User: The target is a DUF1499 domain-containing protein from Acetobacteraceae, and the binder is a 94-residue minibinder. What does the site look like?
Target sequence: MSTLSLLMGRGTAGLPQAEPVDFNGLVLPPSPNAHLAAPAGATAERHETTPLLPVSPEAAWAALRMLGEGEARTWKLAEWPDRRQVQWVVRTRLANFPDIVVGQIVPLPGGSGLFLYSRSLIGYSDFGVNKRRIAEWRARMDGALRAP
Starting binder, the first baseline: SREELDREIRRVLERLKDLGILSKKLLERMEAAFREVDEENASEILELIRKGLERGLHPEIKAFARRMAEEDEVTKDDILEFGRFLAVVLAQQQ

Structure prediction before any mutation:
Amino acid sequence: MSTLSLLMGRGTAGLPQAEPVDFNGLVLPPSPNAHLAAPAGATAERHETTPLLPVSPEAAWAALRMLGEGEARTWKLAEWPDRRQVQWVVRTRLANFPDIVVGQIVPLPGGSGLFLYSRSLIGYSDFGVNKRRIAEWRARMDGALRAP
Amino acid sequence: SREELDREIRRVLERLKDLGILSKKLLERMEAAFREVDEENASEILELIRKGLERGLHPEIKAFARRMAEEDEVTKDDILEFGRFLAVVLAQQQ
Repeated sequence: MSTLSLLMGRGTAGLPQAEPVDFNGLVLPPSPNAHLAAPAGATAERHETTPLLPVSPEAAWAALRMLGEGEARTWKLAEWPDRRQVQWVVRTRLANFPDIVVGQIVPLPGGSGLFLYSRSLIGYSDFGVNKRRIAEWRARMDGALRAP
Repeated sequence: SREELDREIRRVLERLKDLGILSKKLLERMEAAFREVDEENASEILELIRKGLERGLHPEIKAFARRMAEEDEVTKDDILEFGRFLAVVLAQQQ
């Protein structure tokens, strides 16, 4: 996939076809342009740990799949409801750089586990953008689960 | 120190203005936004600007600056994006 193709597209255009992420087998990229929040013990590596969500997987999924809706420069790439996984692209304001956000819910004893994974498709260093995005999306998810 | 870094930021932005890459208005907006960037990232982005100038990427830097000037404001995230842009164009020059 060429850099030009990735930058020319509006929204989801010009991106490779989305494929589900298998977090069990995930190998983090060697470049410092990705950030993973995952349940303890769910992945070989992770940057931060998500706590048990004391809600059903169905309730957590309902919140997760809407998490990027209405957000600036954010478009849904795909959903796989049978995996409770969703993906978005977030594009930067000036140069249209595409970053991919993957969210997934898994059932755990007592509730649900959350994966949130943000990575850049272009470049080497993201200057902390993906880490900051994960923090923002985690906070939004927590707020969504507290709402009546 | 952050004070030394802020002086270096100003010097590099003044150099870009003297080269015709930035207007005075854009320089002031970029400087303000650059001050919001954490010390490590700001230092790395300054080095990328210096490398871009060493390698003759003035047209690419000017094009990005023109894109910034089209906006009503310059944010911290725009400075980080400038860093990402510089890294990409430097890598493609190889």

Model: No binding was measured here; structures and outcomes alike are computed by a structure prediction model. The modelled site centers on the target's loop residues Arg93, Leu94, Ala95 and Phe127, flanked by strand residues Thr92, Phe97 and Asp99 and by helix residue Arg132. It mixes greasy surface with charge. The binder covers it with helices 3, 4 and 5 and the loop before helix 5.

User: Take E81G with V88E, both in helix 5. Binder Glu81 hydrogen-bonds to the target's Thr92 and to the backbone of Leu94 and Ala95, while Val88 lies against Phe97 and Ile122. How does this design fare?

Model: It comes out far behind the baseline in the prediction, so neither edit is kept. Gly81 has no steady contact with the target, and Glu88 still sits against Phe97 and Ile122. The likely reason is lost hydrogen bonding at 81 plus a charge placed on nonpolar surface at 88.

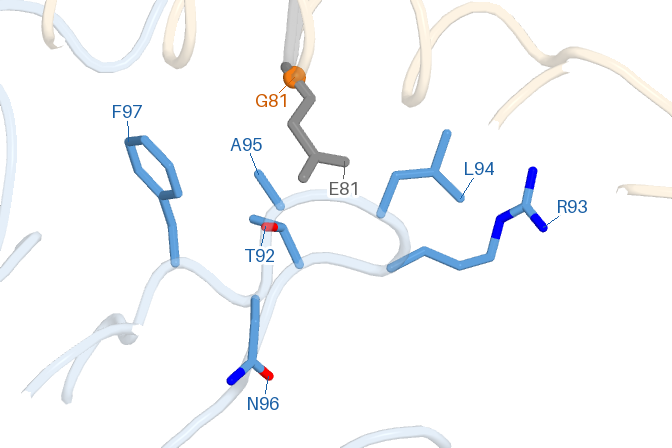
Close-up of E81G, with the old side chain gray, the new one orange and target residues including Thr92, Leu94, Ala95 and Phe97 blue. Dashes in these pictures mark polar contacts in a single prediction; the discussion ignores those that don't recur across predictions.

User: From the same baseline, consider L48M in helix 3 with D78P and L80K in helix 5. Leu48 only grazes the target's Phe127, Asp78 forms a salt bridge with Arg93, and Leu80 rests on Phe127 and Val129.

Model: Predicted affinity falls a long way, and the baseline stands. Met48 gains fuller contact with Phe127, but Pro78 loses the salt bridge and Lys80 ends up near the target's Arg132. Losing one charge pair while setting two positive charges close together probably hurts.

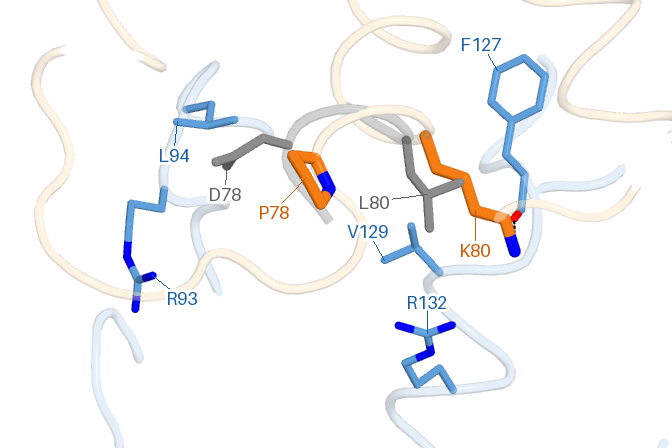
Close-up of L80K and D78P beside the target's Arg93, Leu94, Phe127 and Arg132.

User: Next come E71G and E73Q in the loop, with R84W in helix 5. Glu71 pairs with the target's Arg93, and Glu73 hydrogen-bonds to Arg93 through its own backbone. Arg84 forms a salt bridge with Asp99, hydrogen-bonds to Ser120 and covers Phe97, Asp126 and Phe127.

Model: This design lands far behind, and nothing is carried forward. Trp84 actually touches more of the target, adding Gly123 and Ser125 as well as hydrogen bonds to the backbone of Ile122 and Ser125. Gly71, however, has no steady contact, and Gln73 loses its hydrogen bond. Weaker pairing with Arg93 may outweigh the extra aromatic contact, though the three edits can't be separated.

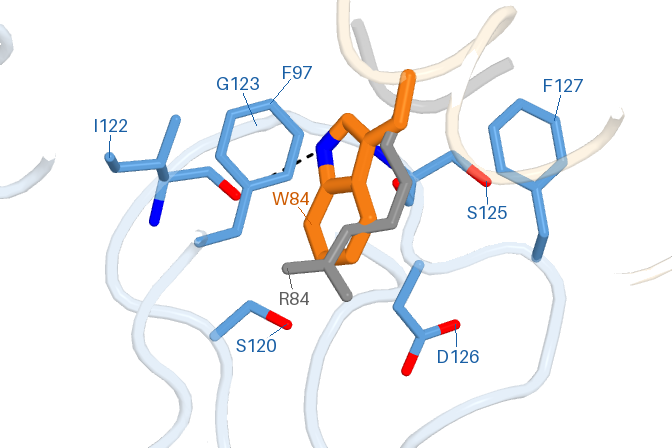
Close-up of R84W among the target's Phe97, Ser120, Ser125, Asp126 and Phe127.

User: What about L48T, D78N and E81T on the unchanged baseline? They replace the light touch on the target's Phe127, the salt bridge with Arg93 and the hydrogen bonds around Thr92, Leu94 and Ala95.

Model: The prediction puts it far behind, and the edits are dropped. The modelled pose is too uncertain to read new contacts from. One plausible factor is that Asn78 and Thr81 each remove a negative charge from the side facing Arg93.

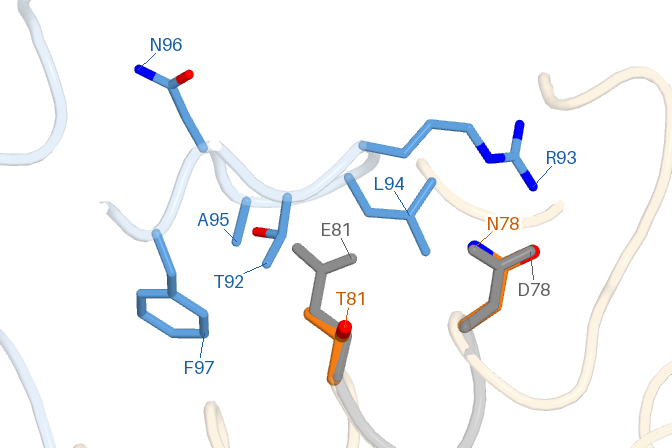
Close-up of E81T and D78N, laid onto the earlier design's pose, near the target's Thr92, Arg93, Leu94 and Ala95.

User: Now F64I in helix 4 with E73A in the loop. Phe64 sits on the target's Leu94, and Glu73 uses its backbone to hydrogen-bond to Arg93.

Model: It comes out behind, plainly but not drastically, so the baseline remains. Ile64 still meets Leu94, and Ala73 keeps the backbone hydrogen bond. Elsewhere, binder Asn41 loses its hydrogen bond to the backbone of Phe127. That may contribute, but the contacts at the edited positions don't explain the drop.

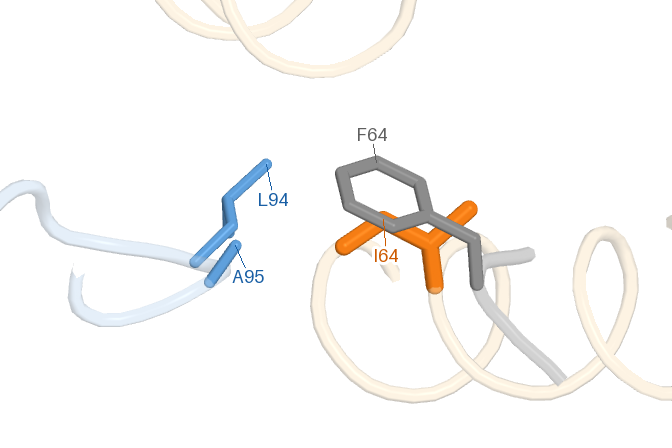
Close-up of F64I beside the target's Leu94 and Ala95.

User: Try K76D and E81Y, both in helix 5. Lys76 lies near the target's Arg132, like charge beside like, and Glu81 has the hydrogen bonds to Thr92, Leu94 and Ala95.

Model: Predicted affinity drops sharply, and both edits are set aside. Again the model offers no reliable pose for the new residues. Asp76 should suit Arg132 by charge, so the swap of acidic Glu81 for a bulky aromatic is the likelier problem, though that is only an inference.

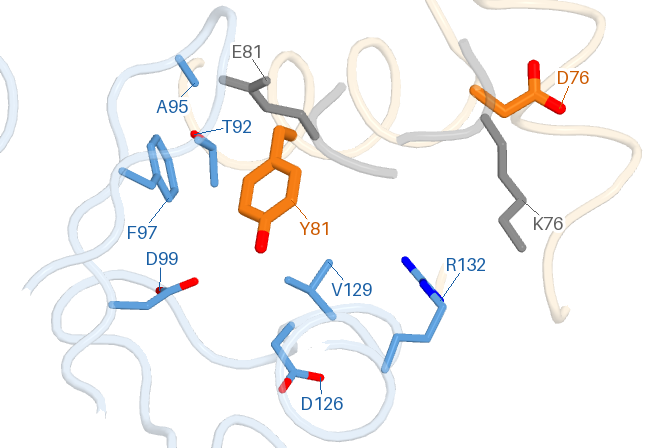
Close-up of E81Y and K76D near the target's Thr92, Ala95, Phe97 and Arg132.

User: The next pair is N41V in helix 3 and R84E in helix 5. Asn41 hydrogen-bonds to the backbone of the target's Phe127 and touches its side chain; Arg84 has its salt bridge with Asp99 and hydrogen bond to Ser120.

Model: This one is far behind too, leaving the baseline in place. Val41 keeps contact with Phe127 but can't replace the side-chain hydrogen bond. Glu84 still lies against Phe97, Asp126 and Phe127, without the salt bridge. A negative charge near Asp99 and Asp126 probably meets repulsion.

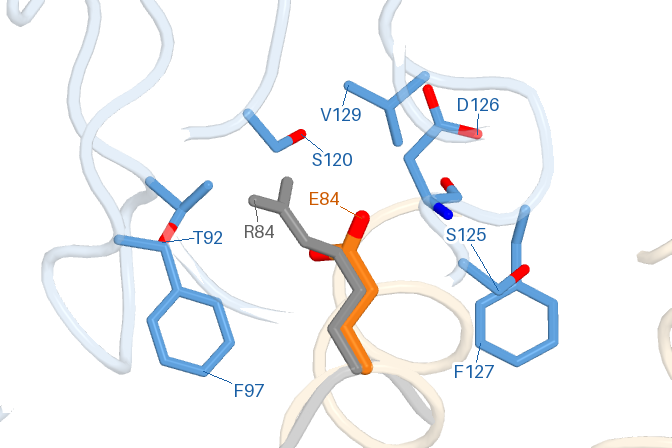
Close-up of R84E near the target's Phe97, Ser120, Asp126 and Phe127.

User: Consider R67Q in helix 4 with L80R and Q92N in helix 5. Arg67 hydrogen-bonds to the backbone of the target's Arg93 and Leu94, Leu80 covers Phe127 and Val129, and Gln92 just reaches Thr3.

Model: The design falls far behind in the prediction and isn't adopted. Gln67 keeps only a light touch on Leu94, and Asn92 has no steady contact. Arg80 gains a hydrogen bond to the backbone of Phe127, yet sits near Arg132. Repulsion there, together with the lost hydrogen bonds at 67, is a reasonable explanation.

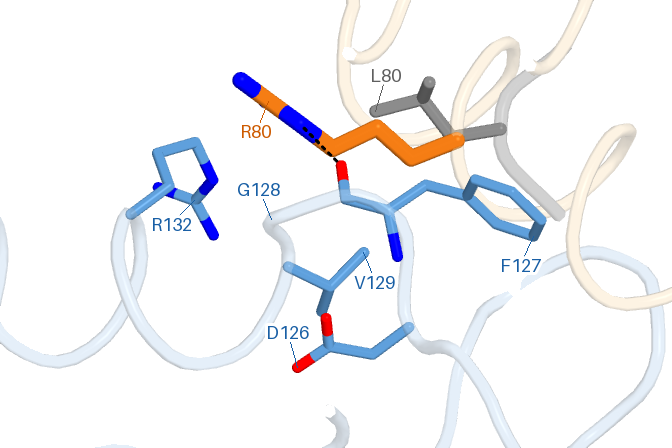
Close-up of L80R near the target's Phe127, Val129 and Arg132.

User: And K76R with E81D, both in helix 5? Lys76 is the residue near the target's Arg132, and Glu81 is the one hydrogen-bonded to Thr92, Leu94 and Ala95.

Model: It comes out ahead in the prediction, so both edits join the baseline. Asp81 keeps the hydrogen bonds to Thr92 and to the backbone of Leu94 and Ala95, though it no longer reaches Phe97. Arg76 remains close to Arg132. The acid's role survives in a shorter side chain, but the contacts don't show why the pair gains.

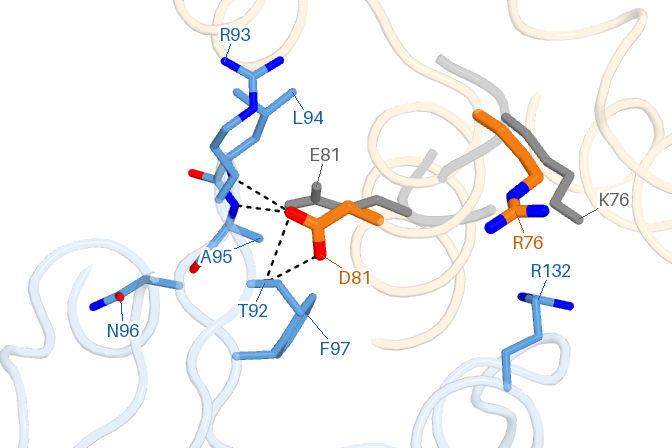
Close-up of E81D and K76R near the target's Thr92, Leu94, Ala95 and Arg132.

User: On this new baseline, take F64Y and R67Y in helix 4. Phe64 touches the target's Leu94 and Ala95, while Arg67 hydrogen-bonds to the backbone of Arg93 and rests on Leu94.

Model: Predicted affinity falls heavily, and the baseline is unchanged. Tyr64 keeps Leu94 but loses Ala95, and Tyr67 merely brushes Leu94. The missing hydrogen bond from position 67 is a likely part of the cost.

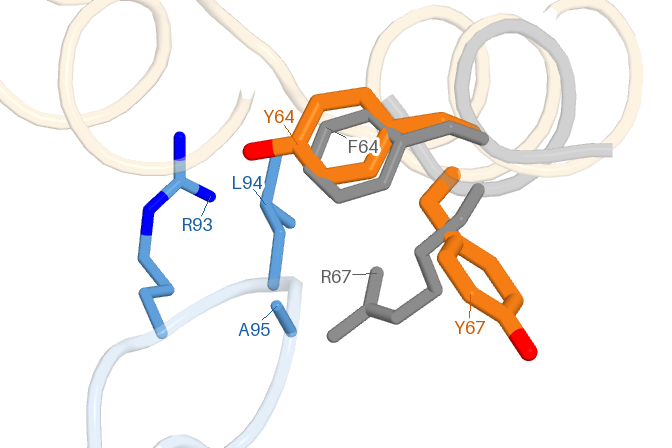
Close-up of F64Y and R67Y beside the target's Arg93, Leu94 and Ala95.

User: Then R67F with E71I. Arg67 has the same contacts as before, and loop residue Glu71 forms its salt bridge with the target's Arg93.

Model: The result is far behind, so Arg67 and Glu71 stay. Phe67 has only faint contact with Leu94, while Ile71 moves onto Leu94 and gives up the salt bridge. Greasy side chains probably can't replace the polar contacts with Arg93.

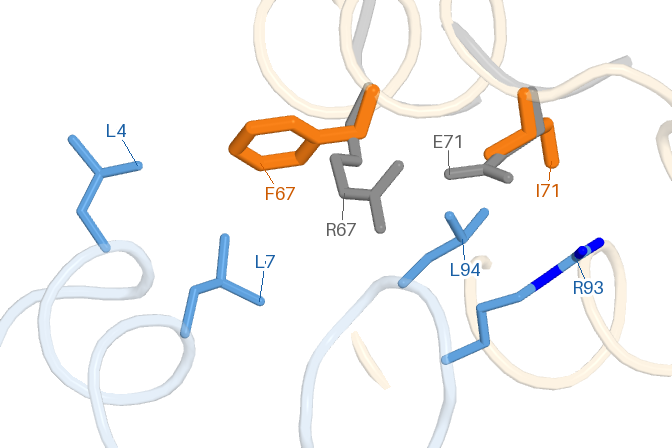
Close-up of E71I and R67F near the target's Arg93 and Leu94.

User: How about L80V and D81S in helix 5? Leu80 covers the target's Phe127 and Val129, and Asp81 hydrogen-bonds to Thr92 and the backbone of Leu94 and Ala95.

Model: It trails the baseline by a wide margin and is discarded. Val80 preserves both contacts, whereas Ser81 loses the hydrogen bonds and only skims the surface. That points toward the lost acid at 81, without proving it.

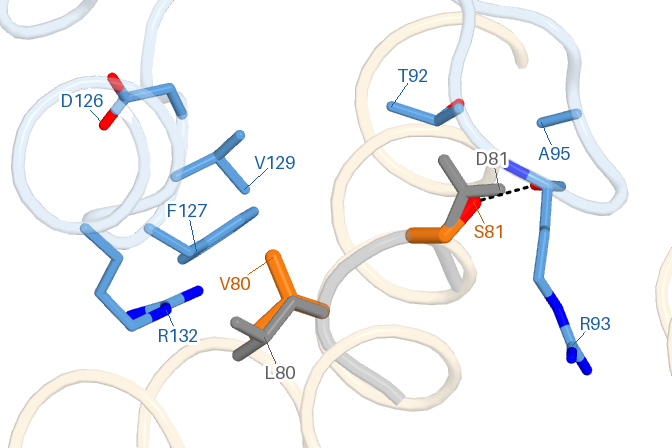
Close-up of D81S and L80V near the target's Thr92, Ala95, Phe127 and Val129.

User: Next, S23T in a loop, N41H in helix 3 and R67E in helix 4. Ser23 has no steady target contact, Asn41 hydrogen-bonds to the backbone of Phe127, and Arg67 does so to the backbone of Arg93.

Model: The design comes out behind, by a plain margin, and the baseline holds. His41 retains the hydrogen bond and contact with Phe127, and Thr23 remains clear of the target. Glu67 loses the hydrogen bond to Arg93, the most visible likely cause.

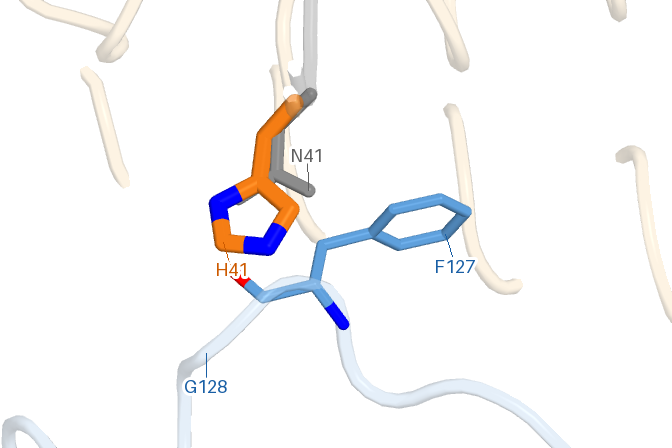
Close-up of N41H beside the target's Phe127 and Gly128.

User: What happens with G83L and Q92L in helix 5? Gly83 is only lightly in contact with the target's Phe127, and Gln92 hydrogen-bonds to Thr3.

Model: Predicted affinity falls far below the baseline's, so neither is kept. Leu83 now presses on Phe127, but binder Asn41 and Glu44 lose their contacts there. Leu92 has no steady contact. The added bulk at 83 may be displacing its neighbors.

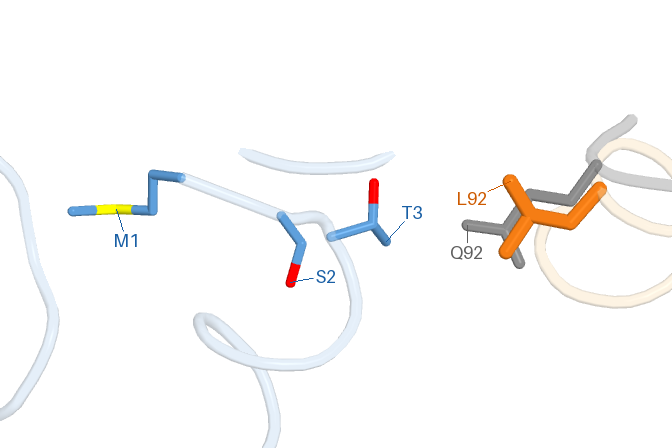
Close-up of Q92L near the target's Met1, Ser2 and Thr3.

User: Now N41H, F64I and L80A together. Asn41 hydrogen-bonds to the backbone of the target's Phe127, Phe64 touches Leu94 and Ala95, and Leu80 covers Phe127 and Val129.

Model: This design comes out ahead, and all three edits enter the baseline. His41 keeps its hydrogen bond and contact, Ile64 keeps Leu94, and Ala80 touches the surface only lightly. Binder Asp77 now forms a salt bridge with Arg132. The smaller residue at 80 may make room for that pairing, but the credit can't be divided among the edits.

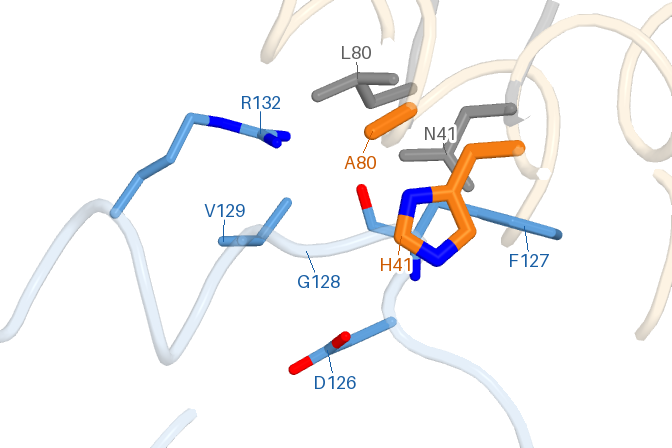
Close-up of L80A and N41H near the target's Phe127, Val129 and Arg132.

User: From there, R76K and Q92A in helix 5. Arg76 lies against the target's Arg132, and Gln92 makes slight contact with Thr3.

Model: The two are about level in the prediction, and the baseline is retained. Lys76 sits against Arg132 just as Arg76 does, while Ala92 drops the Thr3 contact. Both residues at 76 are positive, which fits the lack of change, and the touch on Thr3 seems to matter little.

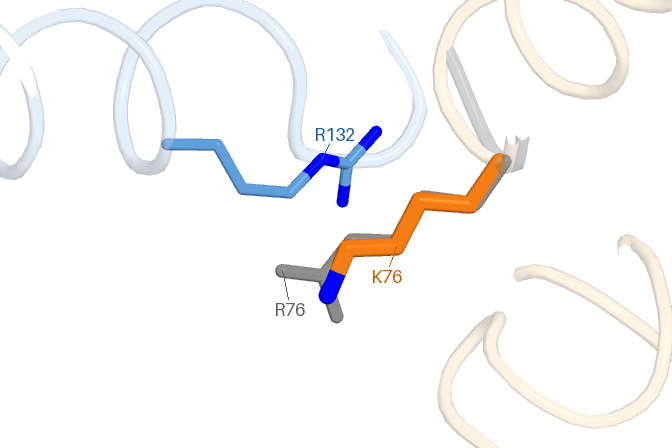
Close-up of R76K beside the target's Arg132.

User: And L48V in helix 3 with R84Q in helix 5? Leu48 now rests on the target's Phe127, and Arg84 has the salt bridge with Asp99 and hydrogen bond to Ser120.

Model: Essentially no change in predicted affinity, and these edits aren't carried forward. Val48 touches Phe127 more lightly. Gln84 still covers Phe97, Asp126 and Phe127, but loses the salt bridge and hydrogen bond. The contacts don't explain why that costs so little; a neutral residue at least avoids Glu84's likely repulsion.

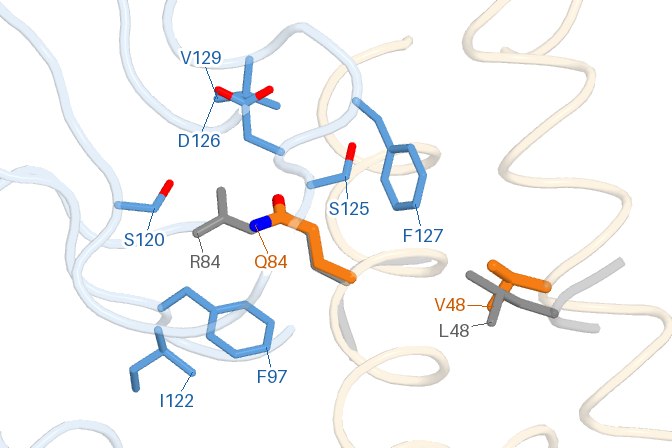
Close-up of R84Q and L48V near the target's Phe97, Ser120, Asp126 and Phe127.

User: Which design is best overall?

Model: The baseline carrying N41H, F64I, K76R, L80A and E81D. It comes out far ahead of the start in the prediction.
Best design: SREELDREIRRVLERLKDLGILSKKLLERMEAAFREVDEEHASEILELIRKGLERGLHPEIKAIARRMAEEDEVTRDDIADFGRFLAVVLAQQQ

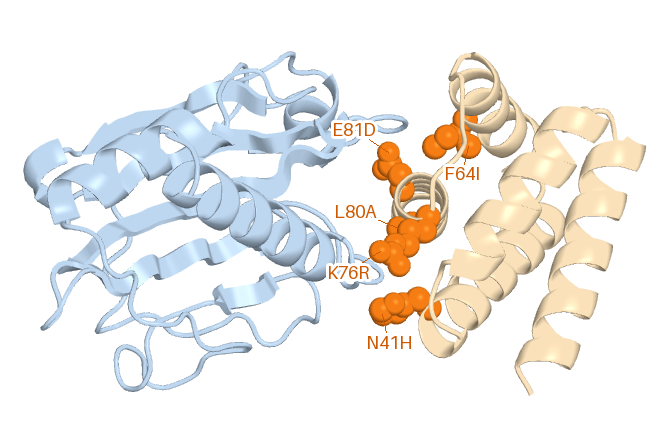
The whole modelled complex, target pale blue and binder pale orange, with the side chains that differ from the start as orange spheres.

User: So what does this target want from a binder?

Model: The predictions favor acids facing the Thr92–Ala95 stretch. At 81, Glu and Asp both serve, while every design with Gly, Thr, Tyr or Ser there falls far behind. Acidic Glu71 and Asp78 pair with the target's Arg93, and designs that replace either also do badly. Arg67 looks worth keeping for its hydrogen bond to the Arg93 backbone, since all four substitutes appear in losing designs. All these losses came with other edits, so the blame is shared.

Around Phe127, the predictions favor a polar residue at 41 that can hydrogen-bond to its backbone, as Asn and His do, and a modest nonpolar one at 48, where Leu and Val come out level. Position 80 accepts small, nonpolar Ala in the best design; Lys or Arg there, close to Arg132, is best avoided. Yet a positive residue at 76 is tolerated beside that same arginine. Ile64 suits Leu94 in the best design, though it also appears in a losing one.

Near Phe97, a nonpolar residue at 88 and Arg or Gln at 84 look safer than Glu. Bulk at 83 is a doubtful choice, and contact with Thr3 from 92 seems optional. More contact alone isn't the goal: Trp84 and Leu83 both add it in designs that fall far behind.